Mutating a minibinder against a Legionella BRCT domain-containing protein

The target is a BRCT domain-containing protein from Legionella, possibly a single domain of it, with this sequence: MVRFHLPAQKPYHTLDALEFSEKTFHLLGNFRSCKTKKEFGERIENLGGKIRGEGQTKNLNFKNTDYFVVGDNHYKEGQNGNKISRVDSYNSRHAPQEQIPKISESHCNELMEKYLQLKPK

The starting design is a 65-residue helical minibinder: SLRERLRKYFDNDDTETILKVLDRVENDLGLSITSPAGRATITALLRDAYFPDQHIENVLRIAAQ

Predicted complex (target, then binder):
């Protein structure tokens, strides 16, 4: 049996805040805080964000993605880990200001809560 | 089939990207995908699509089967 070895995952980015309107979030992997990736994506859409990583938008598009969000419930070895490796490969070839932030689900949730607390009524 | 062999390691979207690269090398550029020149060109194109070298090595091995 041939084993497919993945490169070590690079660290997540840490952001002070998220922007939602006109921003595209590509969701990767399995999410812990929601039953489904779709449900997590709906939370972002309700704040004005756009979602990739479901249905017809599963392919990576580095030109049309503002944030990568990785589910906390880990990839199974193989297919999902391969996309993280491609994201890390992209970022490793770009200066920090040109990278596409890759954030954890937990960090994304913290930033969404911060955004809601600061949003005017 | 080559698609089926790739799908053991890659999801559907990555597999289709890889197949497009292999098709371009063989049919558009006229290089055997098992020749040294073909392998080098596949490597360059997959690097441009941000596949890490470990993935590219596996693609080359699978394509040679």
């Amino acid at each position: 049996m041939v084993r497919f070895h993945l490169p070590a995952q690079k660290p997540y980015h840490t952001l002070d805040a998220l922007e939602f309107s006109e921003k595209t979030f590509h969701l990767l992997g399995n999410f812990r805080s929601c039953k489904t990736k779709k449900e997590f994506g709906e939370r972002i859409e309700n704040l004005g964000g756009k979602i990739r990583g479901e249905g017809q938008t599963k392919n990576l598009n580095f030109k049309n993605t503002d944030y990568f969000v990785v589910g906390d419930n880990h990839y199974k070895e193989g297919q999902n880990g391969n996309k993280i490796s491609r994201v890390d490969s992209y970022n490793s070839r770009h200066a920090p200001q040109e990278q596409i932030p890759k954030i954890s689900e937990s960090h994304c949730n913290e930033l969404m809560e911060k955004y809601l607390q600061l949003k005017p009524k | 089939s080559l698609r089926e062999r790739l799908r053991k390691y890659f999801d559907n979207d990555d597999t289709e990207t890889i197949l497009k690269v292999l098709d371009r090398v063989e049919n558009d550029l006229g290089l055997s995908i098992t020749s040294p020149a073909g392998r080098a060109t596949i490597t360059a194109l997959l690097r441009d699509a941000y596949f890490p070298d470990q993935h590219i090595e596996n693609v080359l091995r699978i394509a040679a089967q």

The binder meets the target in two stretches. Binder residues 7 to 14, spanning the first loop, lie against target F4, K58, N59, Q79, N82, K83 and R86. Binder residues 47 to 58, spanning the loop between helices 3 and 4, run along the target helix bearing S85, R86, S89, Y90 and R93 and reach back to target F4 and P7. All structures and binding effects here are model predictions, and experiments might show otherwise.

Each mutant is built on the best design so far, called the reference, and compared with it. Mutations are always in the binder.

Mutant 1 combines Y50->N and N58->M. Y50 lies in a loop, against target F62, S89, Y90, R93 and H94, while N58 on helix 4 rests on target F4. Predicted binding is greatly reduced, and no reliable complex emerges. Asparagine probably cannot replace the ring's broad contact surface, though the methionine may share the blame.

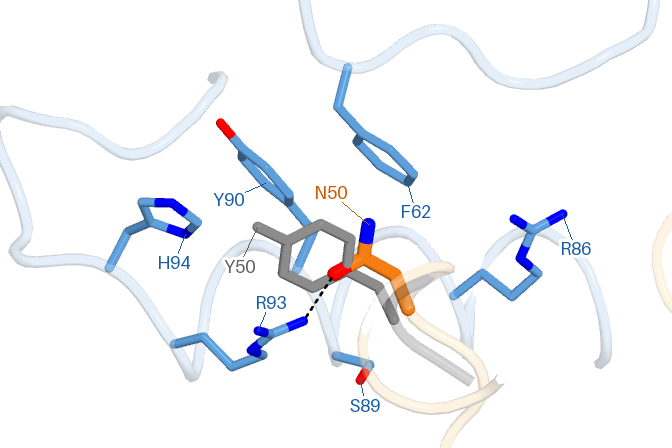
Y50->N among target F62, R86, S89, Y90, R93 and H94, with the old side chain gray, the new one orange and target residues blue. Each close-up shows one of several predicted models, with close polar atoms joined by dashes; the text follows the consensus of the predictions, so the two can differ.

Mutant 2 carries R7->S and R61->S. The backbone of R7, on helix 1, hydrogen-bonds to target Q79, and R61 on helix 4 grazes target V2. The pair reduces predicted binding. Both serines keep those interactions, so the contacts do not explain the loss.

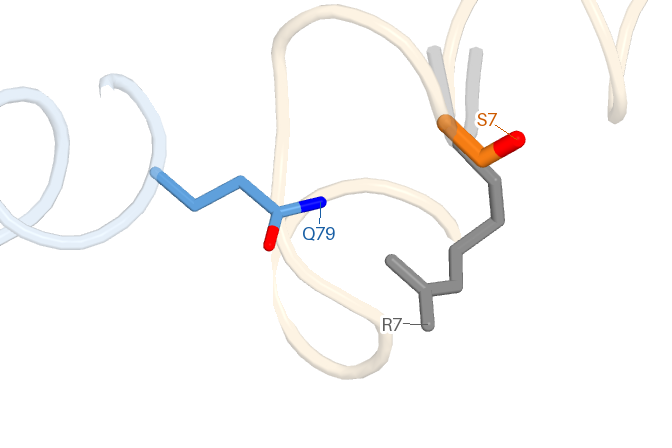
R7->S beside target Q79.

Mutant 3 alters the first loop with F10->L and D11->S. F10 sits against target F4 and N82, and D11 touches target Q79 and forms a salt bridge with target K83. Predicted binding falls sharply, leaving the binder's placement uncertain. An aromatic ring and a negative charge disappear together, and either could matter.

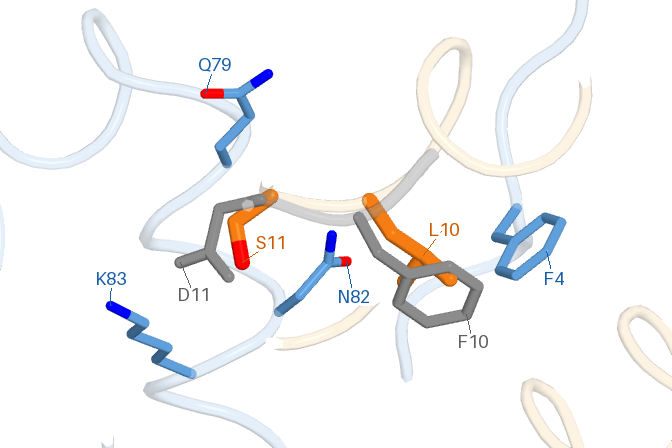
F10->L and D11->S with target F4, Q79, N82 and K83.

Mutant 4 pairs Y9->I with Y50->E. Y9, on helix 1, leans on target F4 and hydrogen-bonds through its backbone to target N82; Y50 occupies the site around target F62 and Y90. Predicted binding is much reduced, with no trustworthy pose. Although target R93 is nearby, a carboxylate is probably a poor match for these aromatic neighbours. The isoleucine's share is unknown.

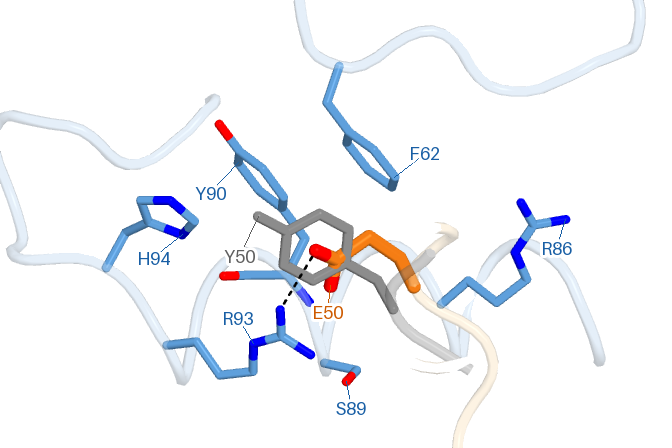
Y50->E among target F62, R86, S89, Y90, R93 and H94.

Mutant 5 introduces F51->Q and H55->F. The loop residue F51 lies on target R86, while H55 on helix 4 contacts target F4 and hydrogen-bonds to target N82. A large reduction in predicted binding follows, and the docking is unresolved. Glutamine offers the arginine no ring, and phenylalanine cannot make histidine's hydrogen bond, so both are plausible causes.

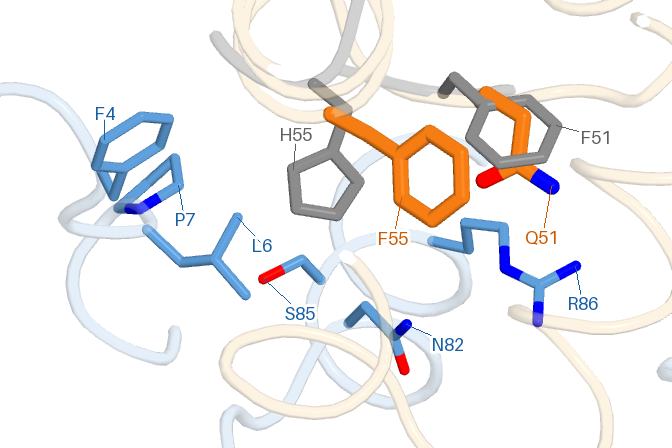
H55->F and F51->Q with target F4, L6, P7, N82, S85 and R86.

Mutant 6 has Y9->M and F10->Y, at neighbouring positions that both touch target F4 and N82. Predicted binding is essentially unchanged, and the reference is retained. Neither new residue rests on target F4, but M9 keeps the backbone bond to target N82, and Y10 adds one to target Q79 while staying against N82. The gain may offset the lost packing.

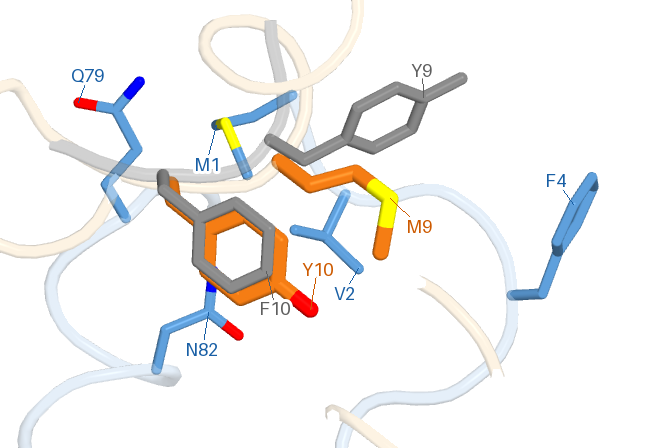
Y9->M and F10->Y with target M1, V2, F4, Q79 and N82.

Mutant 7 joins D14->N to Y50->N. D14, on helix 2, forms salt bridges with target K83 and R86, and Y50 lies against target Y90 and its neighbours. Predicted binding drops steeply, and no dependable complex is found. The amide at 14 cannot form salt bridges, but Y50->N also accompanied a collapse in mutant 1, so the cost of losing the charge is unclear.

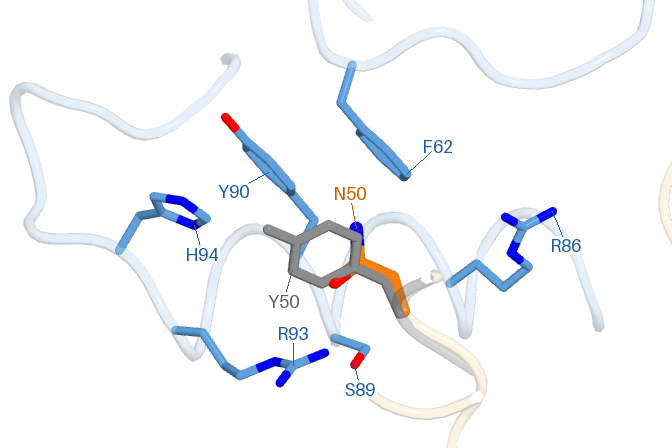
Y50->N laid onto the reference pose, with target F62, R86, S89, Y90, R93 and H94.

Mutant 8 combines Y50->E, at the site around target F62 and Y90, with Q54->M, where the helix 4 glutamine touches target P7. Again predicted binding is greatly reduced and the pose unreliable. The same result with different partner mutations suggests that losing the ring at 50 is the common cause.

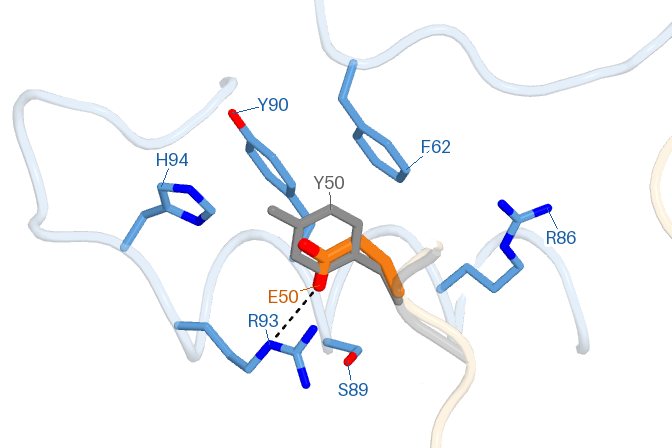
Y50->E surrounded by target F62, R86, S89, Y90, R93 and H94.

Mutant 9 carries D13->T and Q54->E. D13, on helix 2, rests against target K58 and N59, and Q54 against target P7. Predicted binding is improved, and this mutant becomes the reference. T13 keeps the old contacts and adds a hydrogen bond to target K83, against which binder D11 now also packs. E54 only brushes target H5 and P7. The threonine hydroxyl is the more visible explanation, but neither mutation is tested alone.

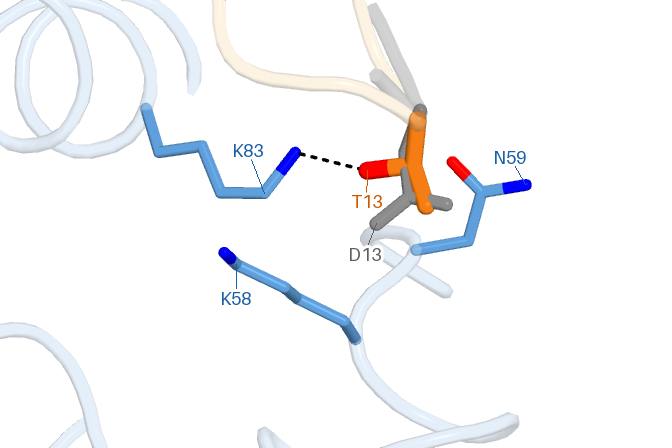
D13->T with target K58, N59 and K83.

Mutant 10 introduces Y50->F and R61->V. Y50 contacts target F62, S89, Y90, R93 and H94, while R61 now just grazes target F4. Predicted binding is reduced, though the complex holds together. F50 stops packing against target S89 but keeps its backbone bond to it and the other contacts, and V61 meets target M1 and V2. Binder F10 loses its packing on target F4, and binder D11 its packing on target K83, which may contribute.

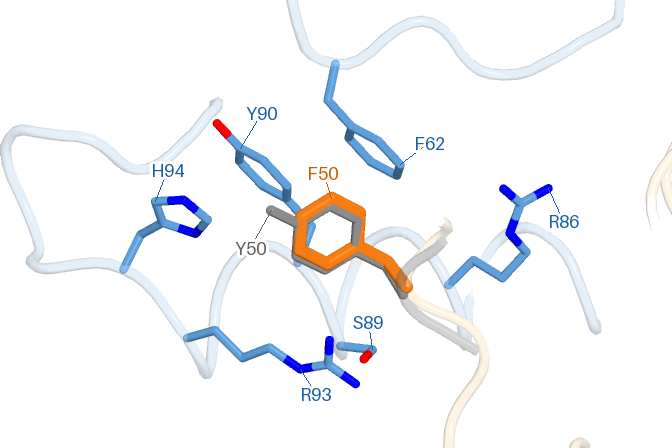
Y50->F among target F62, R86, S89, Y90, R93 and H94.

Mutant 11 pairs R7->S, where the backbone bonds to target Q79, with Y50->F in the site around target Y90. This combination lowers predicted binding. F50 sits as it did in mutant 10, while S7 loses the bond and scarcely reaches target Q79. Both mutants containing S7 fare worse, hinting that arginine is useful here, perhaps by supporting helix 1.

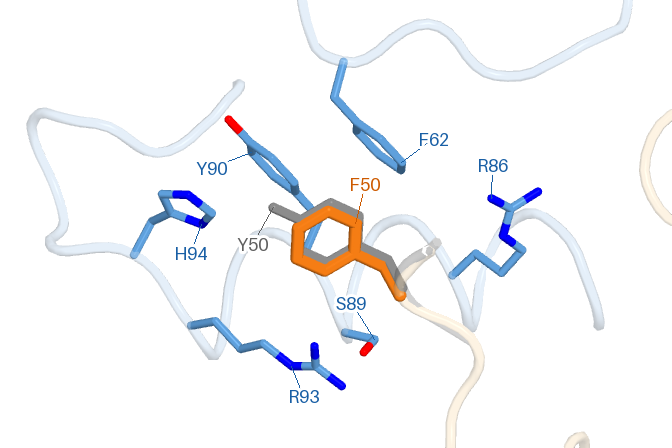
Y50->F beside target F62, R86, S89, Y90, R93 and H94.

Mutant 12 enlarges two side chains with D14->E and H55->Y. D14 bridges target K83 and R86; H55 touches target L6 and hydrogen-bonds to target N82. The result is reduced predicted binding. E14 keeps the salt bridge to target R86 but trades the one to K83 for a bond to that residue's backbone. Y55 spreads across target F4, L6, P7, N82 and S85, hydrogen-bonding to the last two. Meanwhile binder D11 no longer packs against target Q79 and K83, nor binder P52 against target R86. The added bulk may gain local contacts by displacing its neighbours.

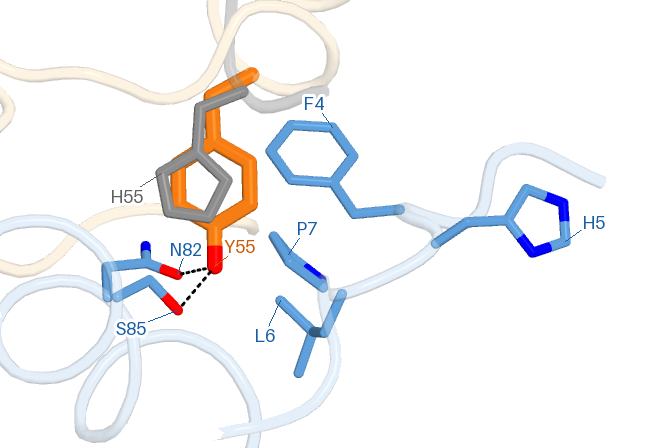
H55->Y with target F4, H5, L6, P7, N82 and S85.

Mutant 13 has D11->T and Y50->E. D11 touches target Q79 and pairs with target K83, and Y50 sits against target F62 and Y90. Predicted binding is far lower, with no credible docking. Every mutant with E50 has behaved this way, so little can be inferred about the threonine.

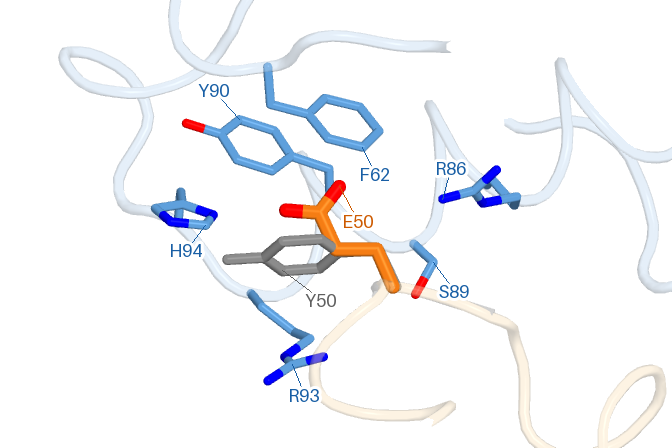
Y50->E laid onto the reference pose, with target F62, R86, S89, Y90, R93 and H94.

Mutant 14 combines D11->N, at the salt bridge to target K83, with F51->Y, at the contact with target R86. Despite the small chemical changes, predicted binding is greatly reduced and the pose uncertain. Serine, threonine and asparagine at 11 have all accompanied such losses. That suggests the charge matters, although each came with another suspect mutation.

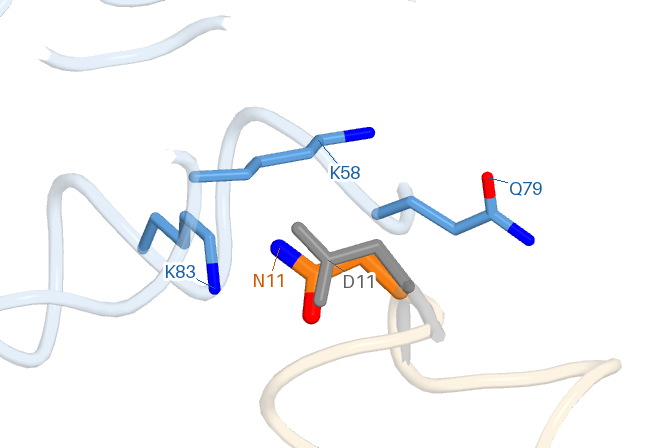
D11->N laid onto the reference pose, with target K58, Q79 and K83.

Mutant 15 carries F10->W and Y50->F. F10 rests on target F4 and N82, and Y50 on the site around target Y90. Predicted binding improves, and both mutations pass into the reference. W10 stays against target F4 and exchanges the N82 contact for a backbone bond to target Q79, while F50 keeps most of the tyrosine's contacts. Binder H55 loses its bond to target N82, and binder D11 its packing on target K83. Since F50 also appears in two poorer mutants, the larger ring at 10 is the likelier source of the gain, though it is not isolated.

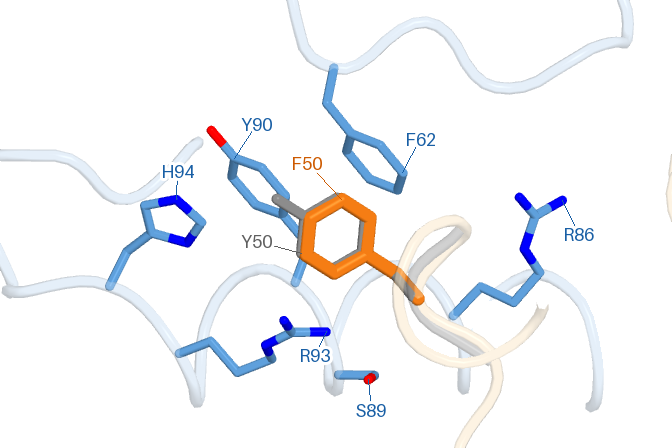
Y50->F with target F62, R86, S89, Y90, R93 and H94.

Mutant 16 introduces A49->E and N58->D. A49, on helix 3, bonds through its backbone to target R86, and N58 touches target F4. Improved predicted binding makes this the new reference. E49 keeps the backbone bond and adds a salt bridge to target R86. D58 stays on target F4 and hydrogen-bonds to both the side chain and backbone of target H5, whose backbone also gains a bond from binder H55. Each carboxylate finds a complementary partner, so both may help.

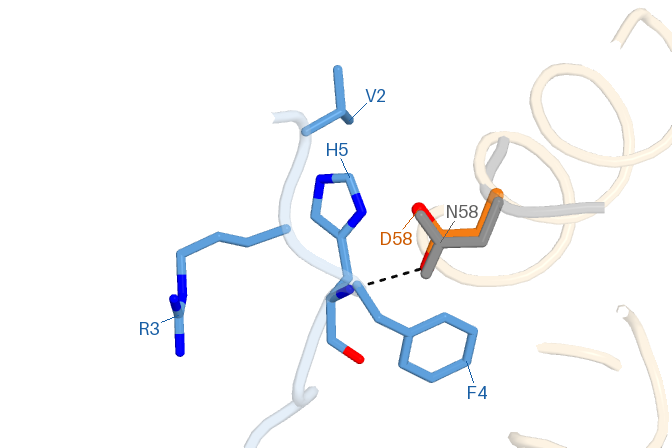
N58->D with target V2, R3, F4 and H5.

Mutant 17 pairs W10->M with F51->Y. W10 contacts target F4 and bonds through its backbone to target Q79, and F51 lies on target R86. Predicted binding is sharply reduced. Both new residues keep the packing, and binder I62 reaches target F4. However, binder positions 7 and 10 lose their bonds to target Q79, binder E54 its packing on target P7, and binder H55 its bond to target H5. The flexible methionine may support the loop less well than a ring, but Y51, shared with mutant 14, is also suspect.

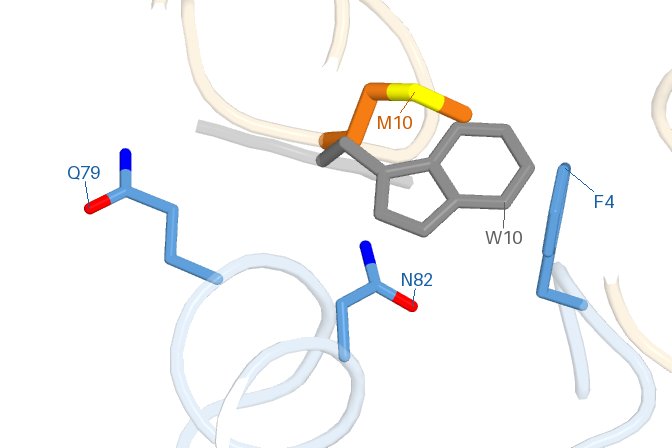
W10->M with target F4, Q79 and N82.

The best design overall is mutant 16, which carries F10->W, D13->T, A49->E, Y50->F, Q54->E and N58->D. Its predicted binding is greatly improved over the start, and its interface is modelled with confidence. Its sequence is: SLRERLRKYWDNTDTETILKVLDRVENDLGLSITSPAGRATITALLRDEFFPDEHIEDVLRIAAQ

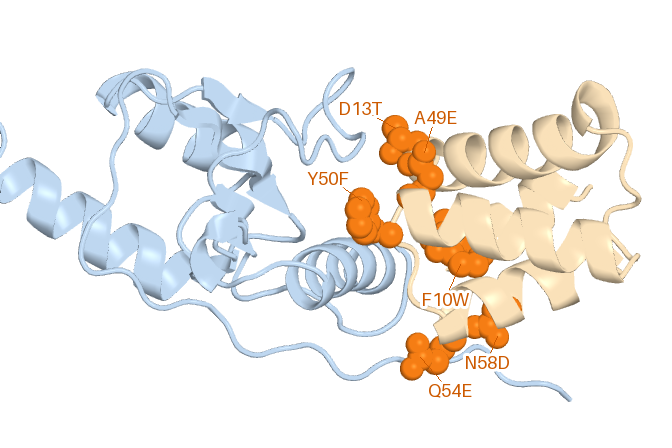
The final complex, with the target pale blue, the binder pale orange and side chains that differ from the start shown as orange spheres.

Because every mutation comes with a partner, the preferences at single positions are inferences. The predictions most clearly favor an aromatic ring at binder position 50, against target F62, Y90, R93 and H94. Phenylalanine or tyrosine can serve, whereas asparagine and glutamate always accompany loss of a reliable pose. They also favor a ring at binder position 10, with tryptophan against target F4 in the best design, and phenylalanine at 51 against target R86.

Around these rings, the predictions favor acidic and hydrogen-bonding side chains that complement the target's basic surface. Binder D11 pairs with target K58 and K83, binder D14 with target K83 and R86, and binder E49 with target R86. Binder T13 bonds to target K83, while binder H55 and D58 engage target H5, with binder E54 packed alongside. The changes to avoid are removing the rings at binder positions 10, 50 or 51, neutralizing 11 or 14, adding a hydroxyl at 51, enlarging 14 and 55 together, and replacing the arginines at 7 and 61.